The target was NAD(P)H-dependent oxidoreductase subunit E from Bacillota.

Target sequence: MKIEICVGSSCTMMSAMNILDYFEDWAENMRERAEEAEVEIEEIEVIPIKCRRNCKGAYDASPVVYINGEIIENANNDKILEEIFKVYDFKGLM

Starting minibinder sequence: SNEEAIIAFYKIRKKVLKEAKGMSIDEAVKKLIKEMEEAIDPKWDPERVKFYMNFMIKKLKRRVKKLKQ

All structures and binding effects were computed rather than measured, and may be mistaken.

With F51Y, F55R and M56F in binder helix 3, affinity was predicted to increase. F55 had rested against target M17 and D21. R55 kept the methionine contact, formed a salt bridge with D21 and hydrogen-bonded to target N18. F56 met M17 more fully than M56 had, while Y51 lost hold of target M14. Charge pairing and fuller packing may both have helped, and this variant became the working design.

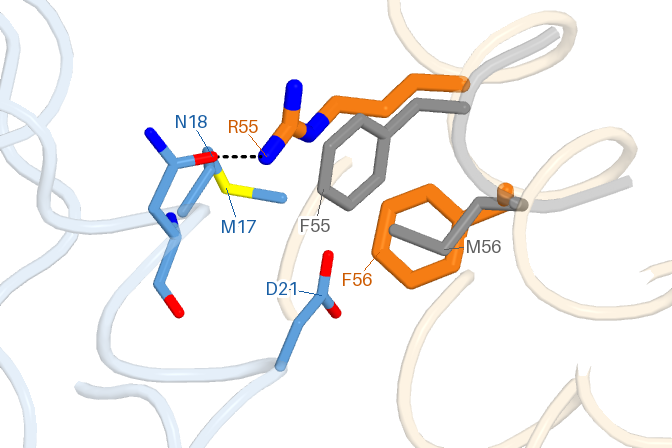
F55R and M56F beside target M17, N18 and D21, with old side chains gray, new ones orange and target residues blue. Throughout, dashed lines are the polar contacts of just the one model drawn; some don't hold up in repeat predictions, and the text doesn't count them.

Modelling of I6L and I7V in helix 1 indicated greatly impaired binding. L6 still lay against target V7 and M17, but the shorter side chain at position 7 left target I49 and only grazed P48. Looser hydrophobic packing was a plausible cause, and neither mutation was kept.

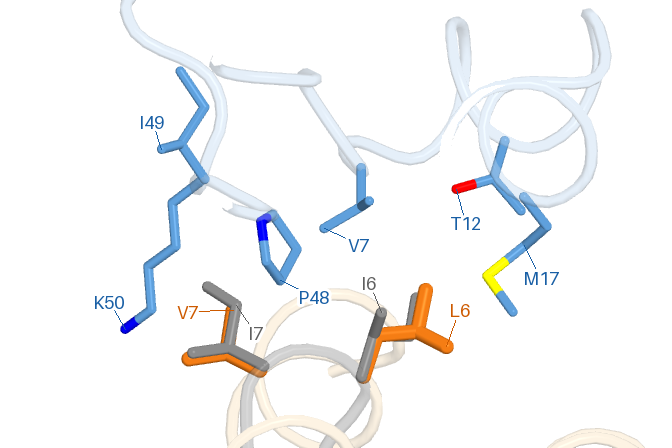
I6L and I7V near target V7, M17, P48 and I49.

After I6V and Y10E, the binder was expected to hold the target more loosely than the working design did. V6 preserved the contacts of I6. E10, however, gave up the tyrosine's packing against target L20 and E24 and brought a negative charge near E24, suggesting repulsion. Binder R13 also lost its salt bridge to target D21. The variant was dropped.

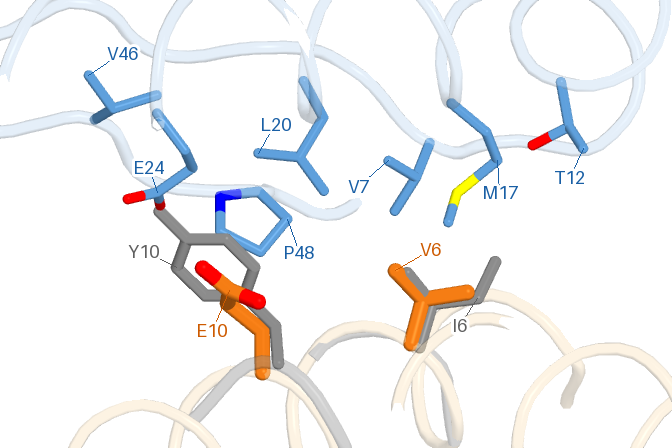
Y10E and I6V with target V7, M17, L20, E24 and P48.

With K14L in helix 1 and K59N in helix 3, predicted affinity decreased. Position 14 only brushed the target in either form. K59 had lain against target D21 and paired with D25, whereas the short, neutral asparagine scarcely reached D21. The lost salt bridge seemed the likelier cause, and the working design stood.

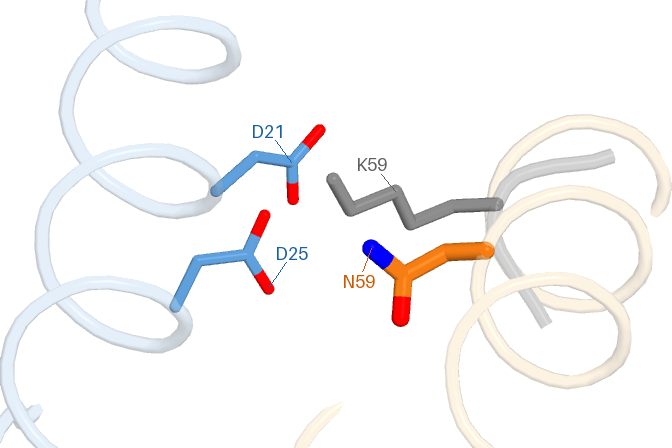
K59N beside target D21 and D25.

For R48M, R55F and F56M, the model returned impaired binding. Position 48 had no stable target contact before or after. F55 touched target M17 and D21 but lacked the arginine's bonds to N18 and D21, and M56 only skimmed M17. Either reversion could have contributed, and the variant was set aside.

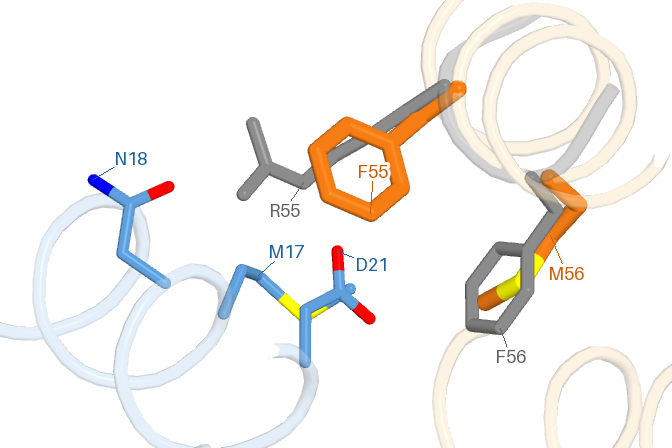
R55F and F56M near target M17, N18 and D21.

After Y52I, R55F and F56M, the modelled grip was looser than the working design's. Position 52 shifted from target M17 to M13, F55 replaced the arginine's polar bonds with packing, and M56 had no lasting contact. Thinner coverage of M17 may have mattered. None of these mutations was retained.

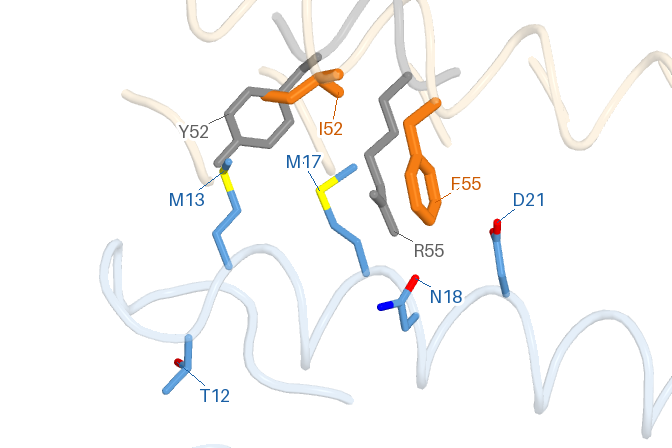
R55F and Y52I with target M13, M17, N18 and D21.

With Y10F and Y52I, affinity was predicted to rise. F10 lost the hydroxyl's hydrogen bond to the target V46 backbone but kept the ring against target L20, E24 and P48. I52 spanned target M13 and M17, where Y52 had reached only M17, and binder I6 and Y51 also engaged M13. Broader nonpolar contact with these methionines may explain the gain. This variant became the working design.

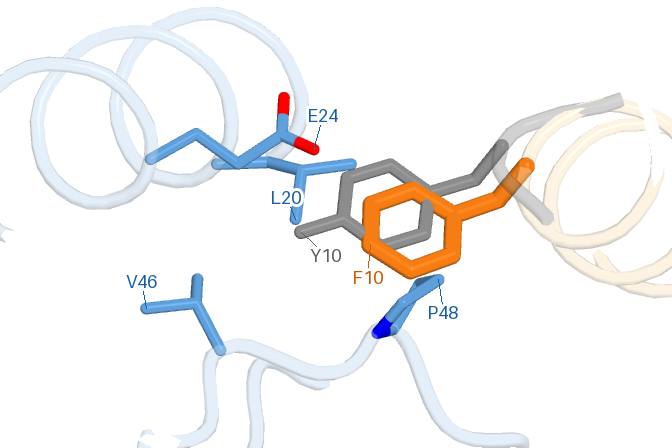
Y10F beside target L20, E24, V46 and P48.

The calculation for F10Y and K59R gave severely impaired binding. Y10 regained the hydrogen bond to the target V46 backbone, and R59 paired with target D21 as well as D25, but binder I52 slipped off target M17. These contacts did not readily explain so large a drop. Both mutations were discarded.

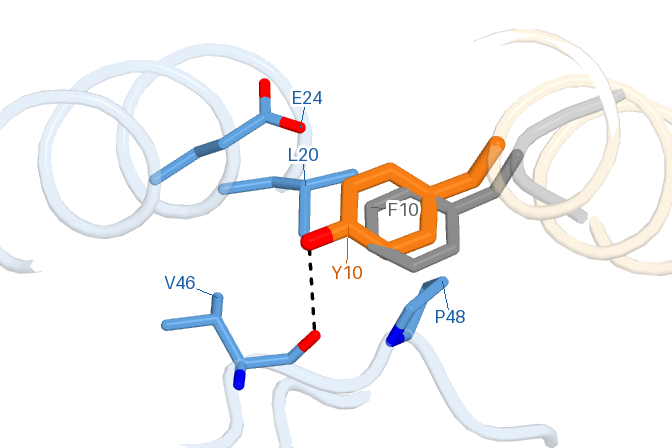
F10Y beside target L20, E24, V46 and P48.

After E3Q, I6V and F10G in helix 1, the binder was predicted to hold on far more loosely than the working design. Q3 reproduced the glutamate's contacts, and position 6 traded target M13 for P48. G10 left nothing against target L20, E24 or P48, and glycine also tends to destabilize helices. Removal of the ring was probably the main cost, and the variant was rejected.

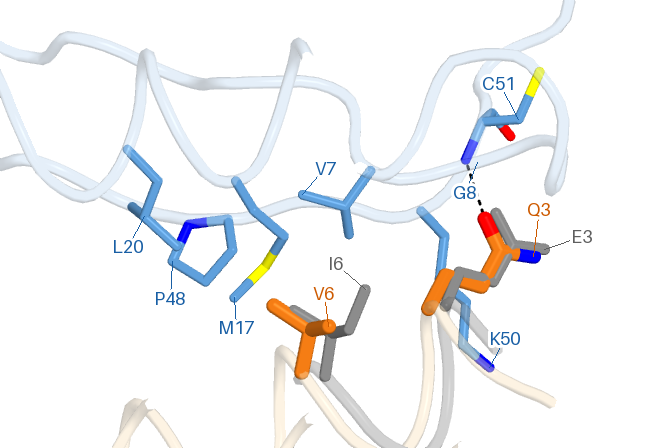
E3Q and I6V near target V7, G8, M17, P48, K50 and C51.

With I7V, I52L and F56M, computed affinity fell. Binder V7 still reached target P48 and I49 but not K50, L52 kept target M17 but not M13, and M56 lost the phenylalanine's contact with M17. Each mutation thinned the packing, so none could be singled out. The working design was unchanged.

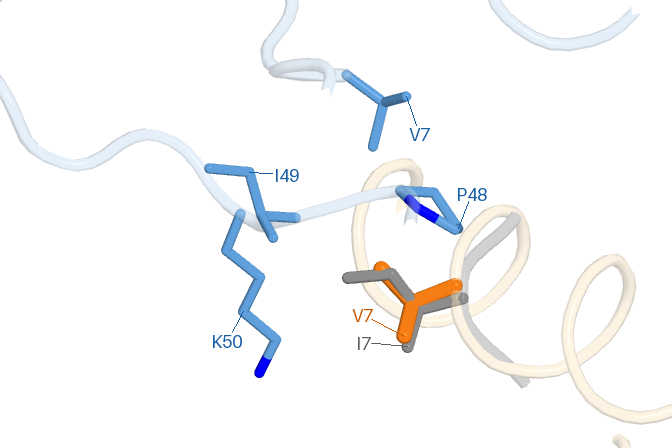
I7V with target V7, P48, I49 and K50.

Modelling of R55F and K66R in helix 3 indicated improved binding. F55 surrendered the arginine's polar bonds but spread across target M14, M17, N18 and D21, and binder Y51 gained contact with M14. Position 66 switched its salt bridge from target E32 to D25, while binder R63 bonded to D21, possibly compensating for R55. Unlike the earlier R55F variants, this one retained F56, although that ring now left M17. It became the working design.

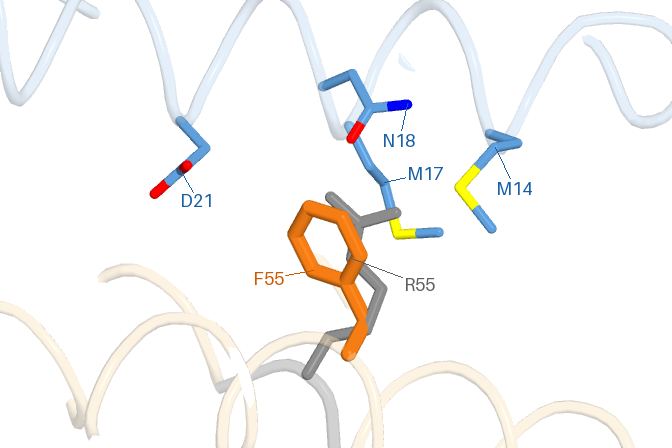
R55F beside target M14, M17, N18 and D21.

After Y51L and R63H, the expected hold was much weaker than the working design's. Y51 had covered target M13, M14 and M17, whereas L51 reached only M14. H63, shorter and mostly uncharged, lost the arginine's salt bridges to target D21 and D25 and its hydrogen bond to the D21 backbone. Either loss could have been costly, and the variant was dropped.

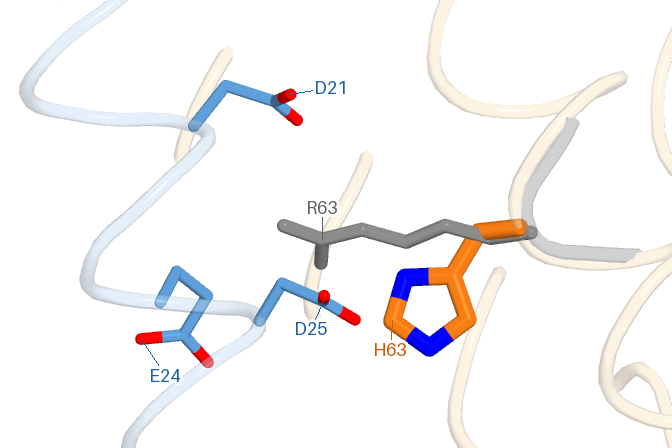
R63H near target D21, E24 and D25.

With E3G, F55A and K59M, predicted affinity decreased sharply. E3 had lain along target V7, G8 and K50 and hydrogen-bonded to the C51 backbone, while glycine merely grazed V7. A55 no longer reached target N18 or D21, and M59 touched D21 without pairing with its charge. The losses may have added up, and no mutation was carried forward.

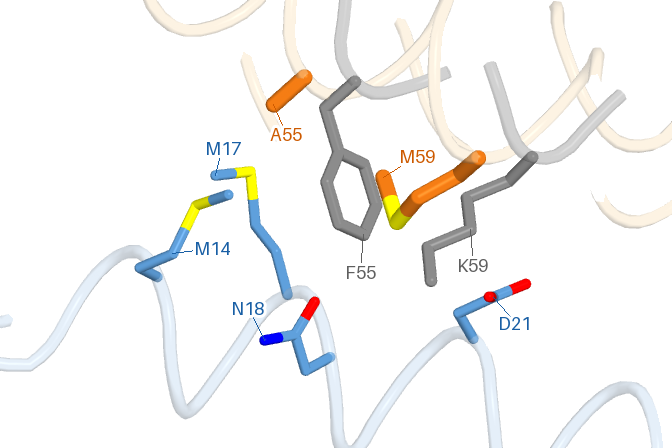
F55A and K59M with target M14, M17, N18 and D21.

For E3Q, K14H and R63K, the model returned strongly impaired binding. Q3 again matched the contacts of E3, and position 14 lost only a glancing touch on target E24. K63 kept a positive charge but made no stable contact, suggesting that arginine's reach and hydrogen bonding mattered. Binder F55 also withdrew from target M14 and N18. The working design stood.

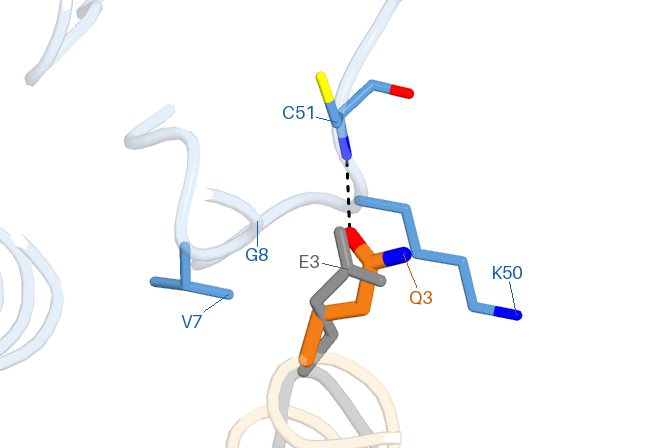
E3Q beside target V7, G8, K50 and C51.

After F10Q and F55Y, the binder was modelled as holding on far less tightly than the working design. Q10 stayed against target L20 and P48 and hydrogen-bonded to E24. Y55 hydrogen-bonded to target M17 and N18 but left D21, and binder I52 lost M17. The new polar bonds apparently did not make up for the phenylalanines' packing, and the variant was discarded.

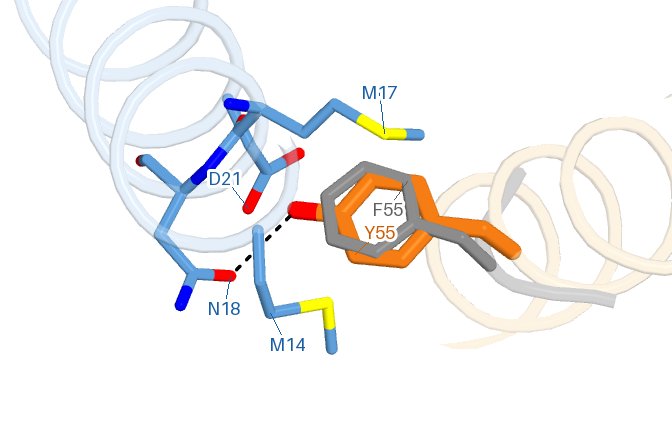
F55Y near target M14, M17, N18 and D21.

With N2V and R13T in helix 1, affinity was expected to fall steeply. V2 contacted target M13 as N2 had, but T13 could not replace the arginine's salt bridge to target D21. Binder F55 also lost target M14 and N18, and binder K59 shifted toward target E24 and D25. Disruption around D21 was a plausible cause, and neither mutation was kept.

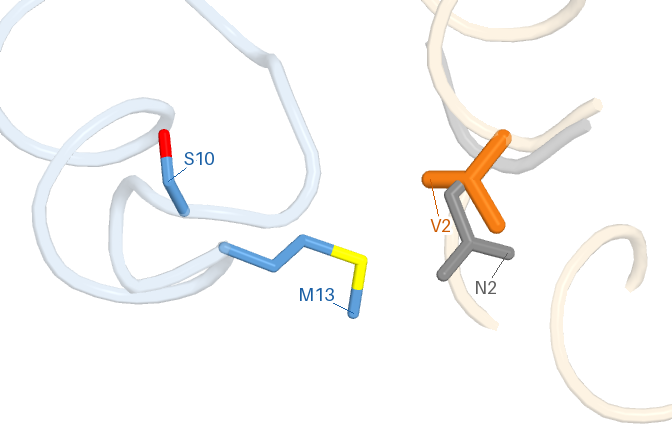
N2V beside target S10 and M13.

The best design overall carried Y10F, F51Y, Y52I, M56F and K66R, with position 55 back at phenylalanine. It was predicted to bind far better than the starting design, and its interface was modelled with confidence.

Final sequence: SNEEAIIAFFKIRKKVLKEAKGMSIDEAVKKLIKEMEEAIDPKWDPERVKYIMNFFIKKLKRRVKRLKQ

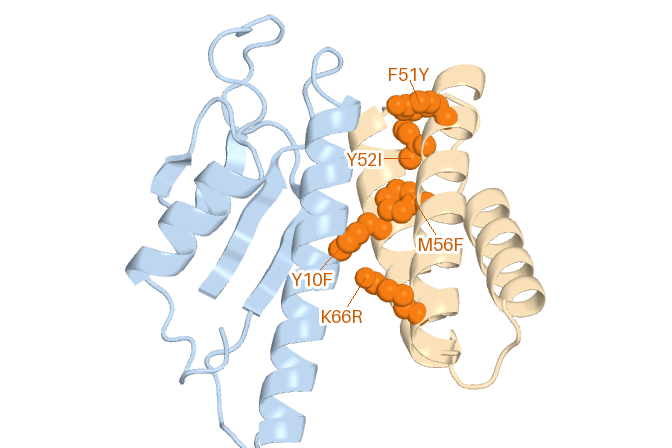
The final complex, with the target pale blue, the binder pale orange and side chains that differ from the start as orange spheres.

The predictions favored broad nonpolar packing alongside long, positively charged side chains. In binder helix 1, this meant I6 against target V7, M13 and M17, I7 against target P48 and I49, and F10 over target L20, E24 and P48. Binder position 3 was suited by a side chain able to hydrogen-bond to the target C51 backbone, and binder E4 paired with target K50. In helix 3, Y51, I52 and F55 covered the patch formed by target M13, M14 and M17. Binder R13, K59, R63 and R66 complemented the acidic target residues D21 and D25.

The predictions disfavored variants that shortened the side chains at binder positions 3, 6 or 7, placed glycine, glutamate or glutamine at 10, removed the charge at 59, or replaced arginine at 13 or 63. Every variant with F56M also fared worse, although F56 had no steady target contact in the final design. Added hydrogen bonds were no guarantee of improvement. Because mutations were always made in combination, these preferences for individual positions remain inferences.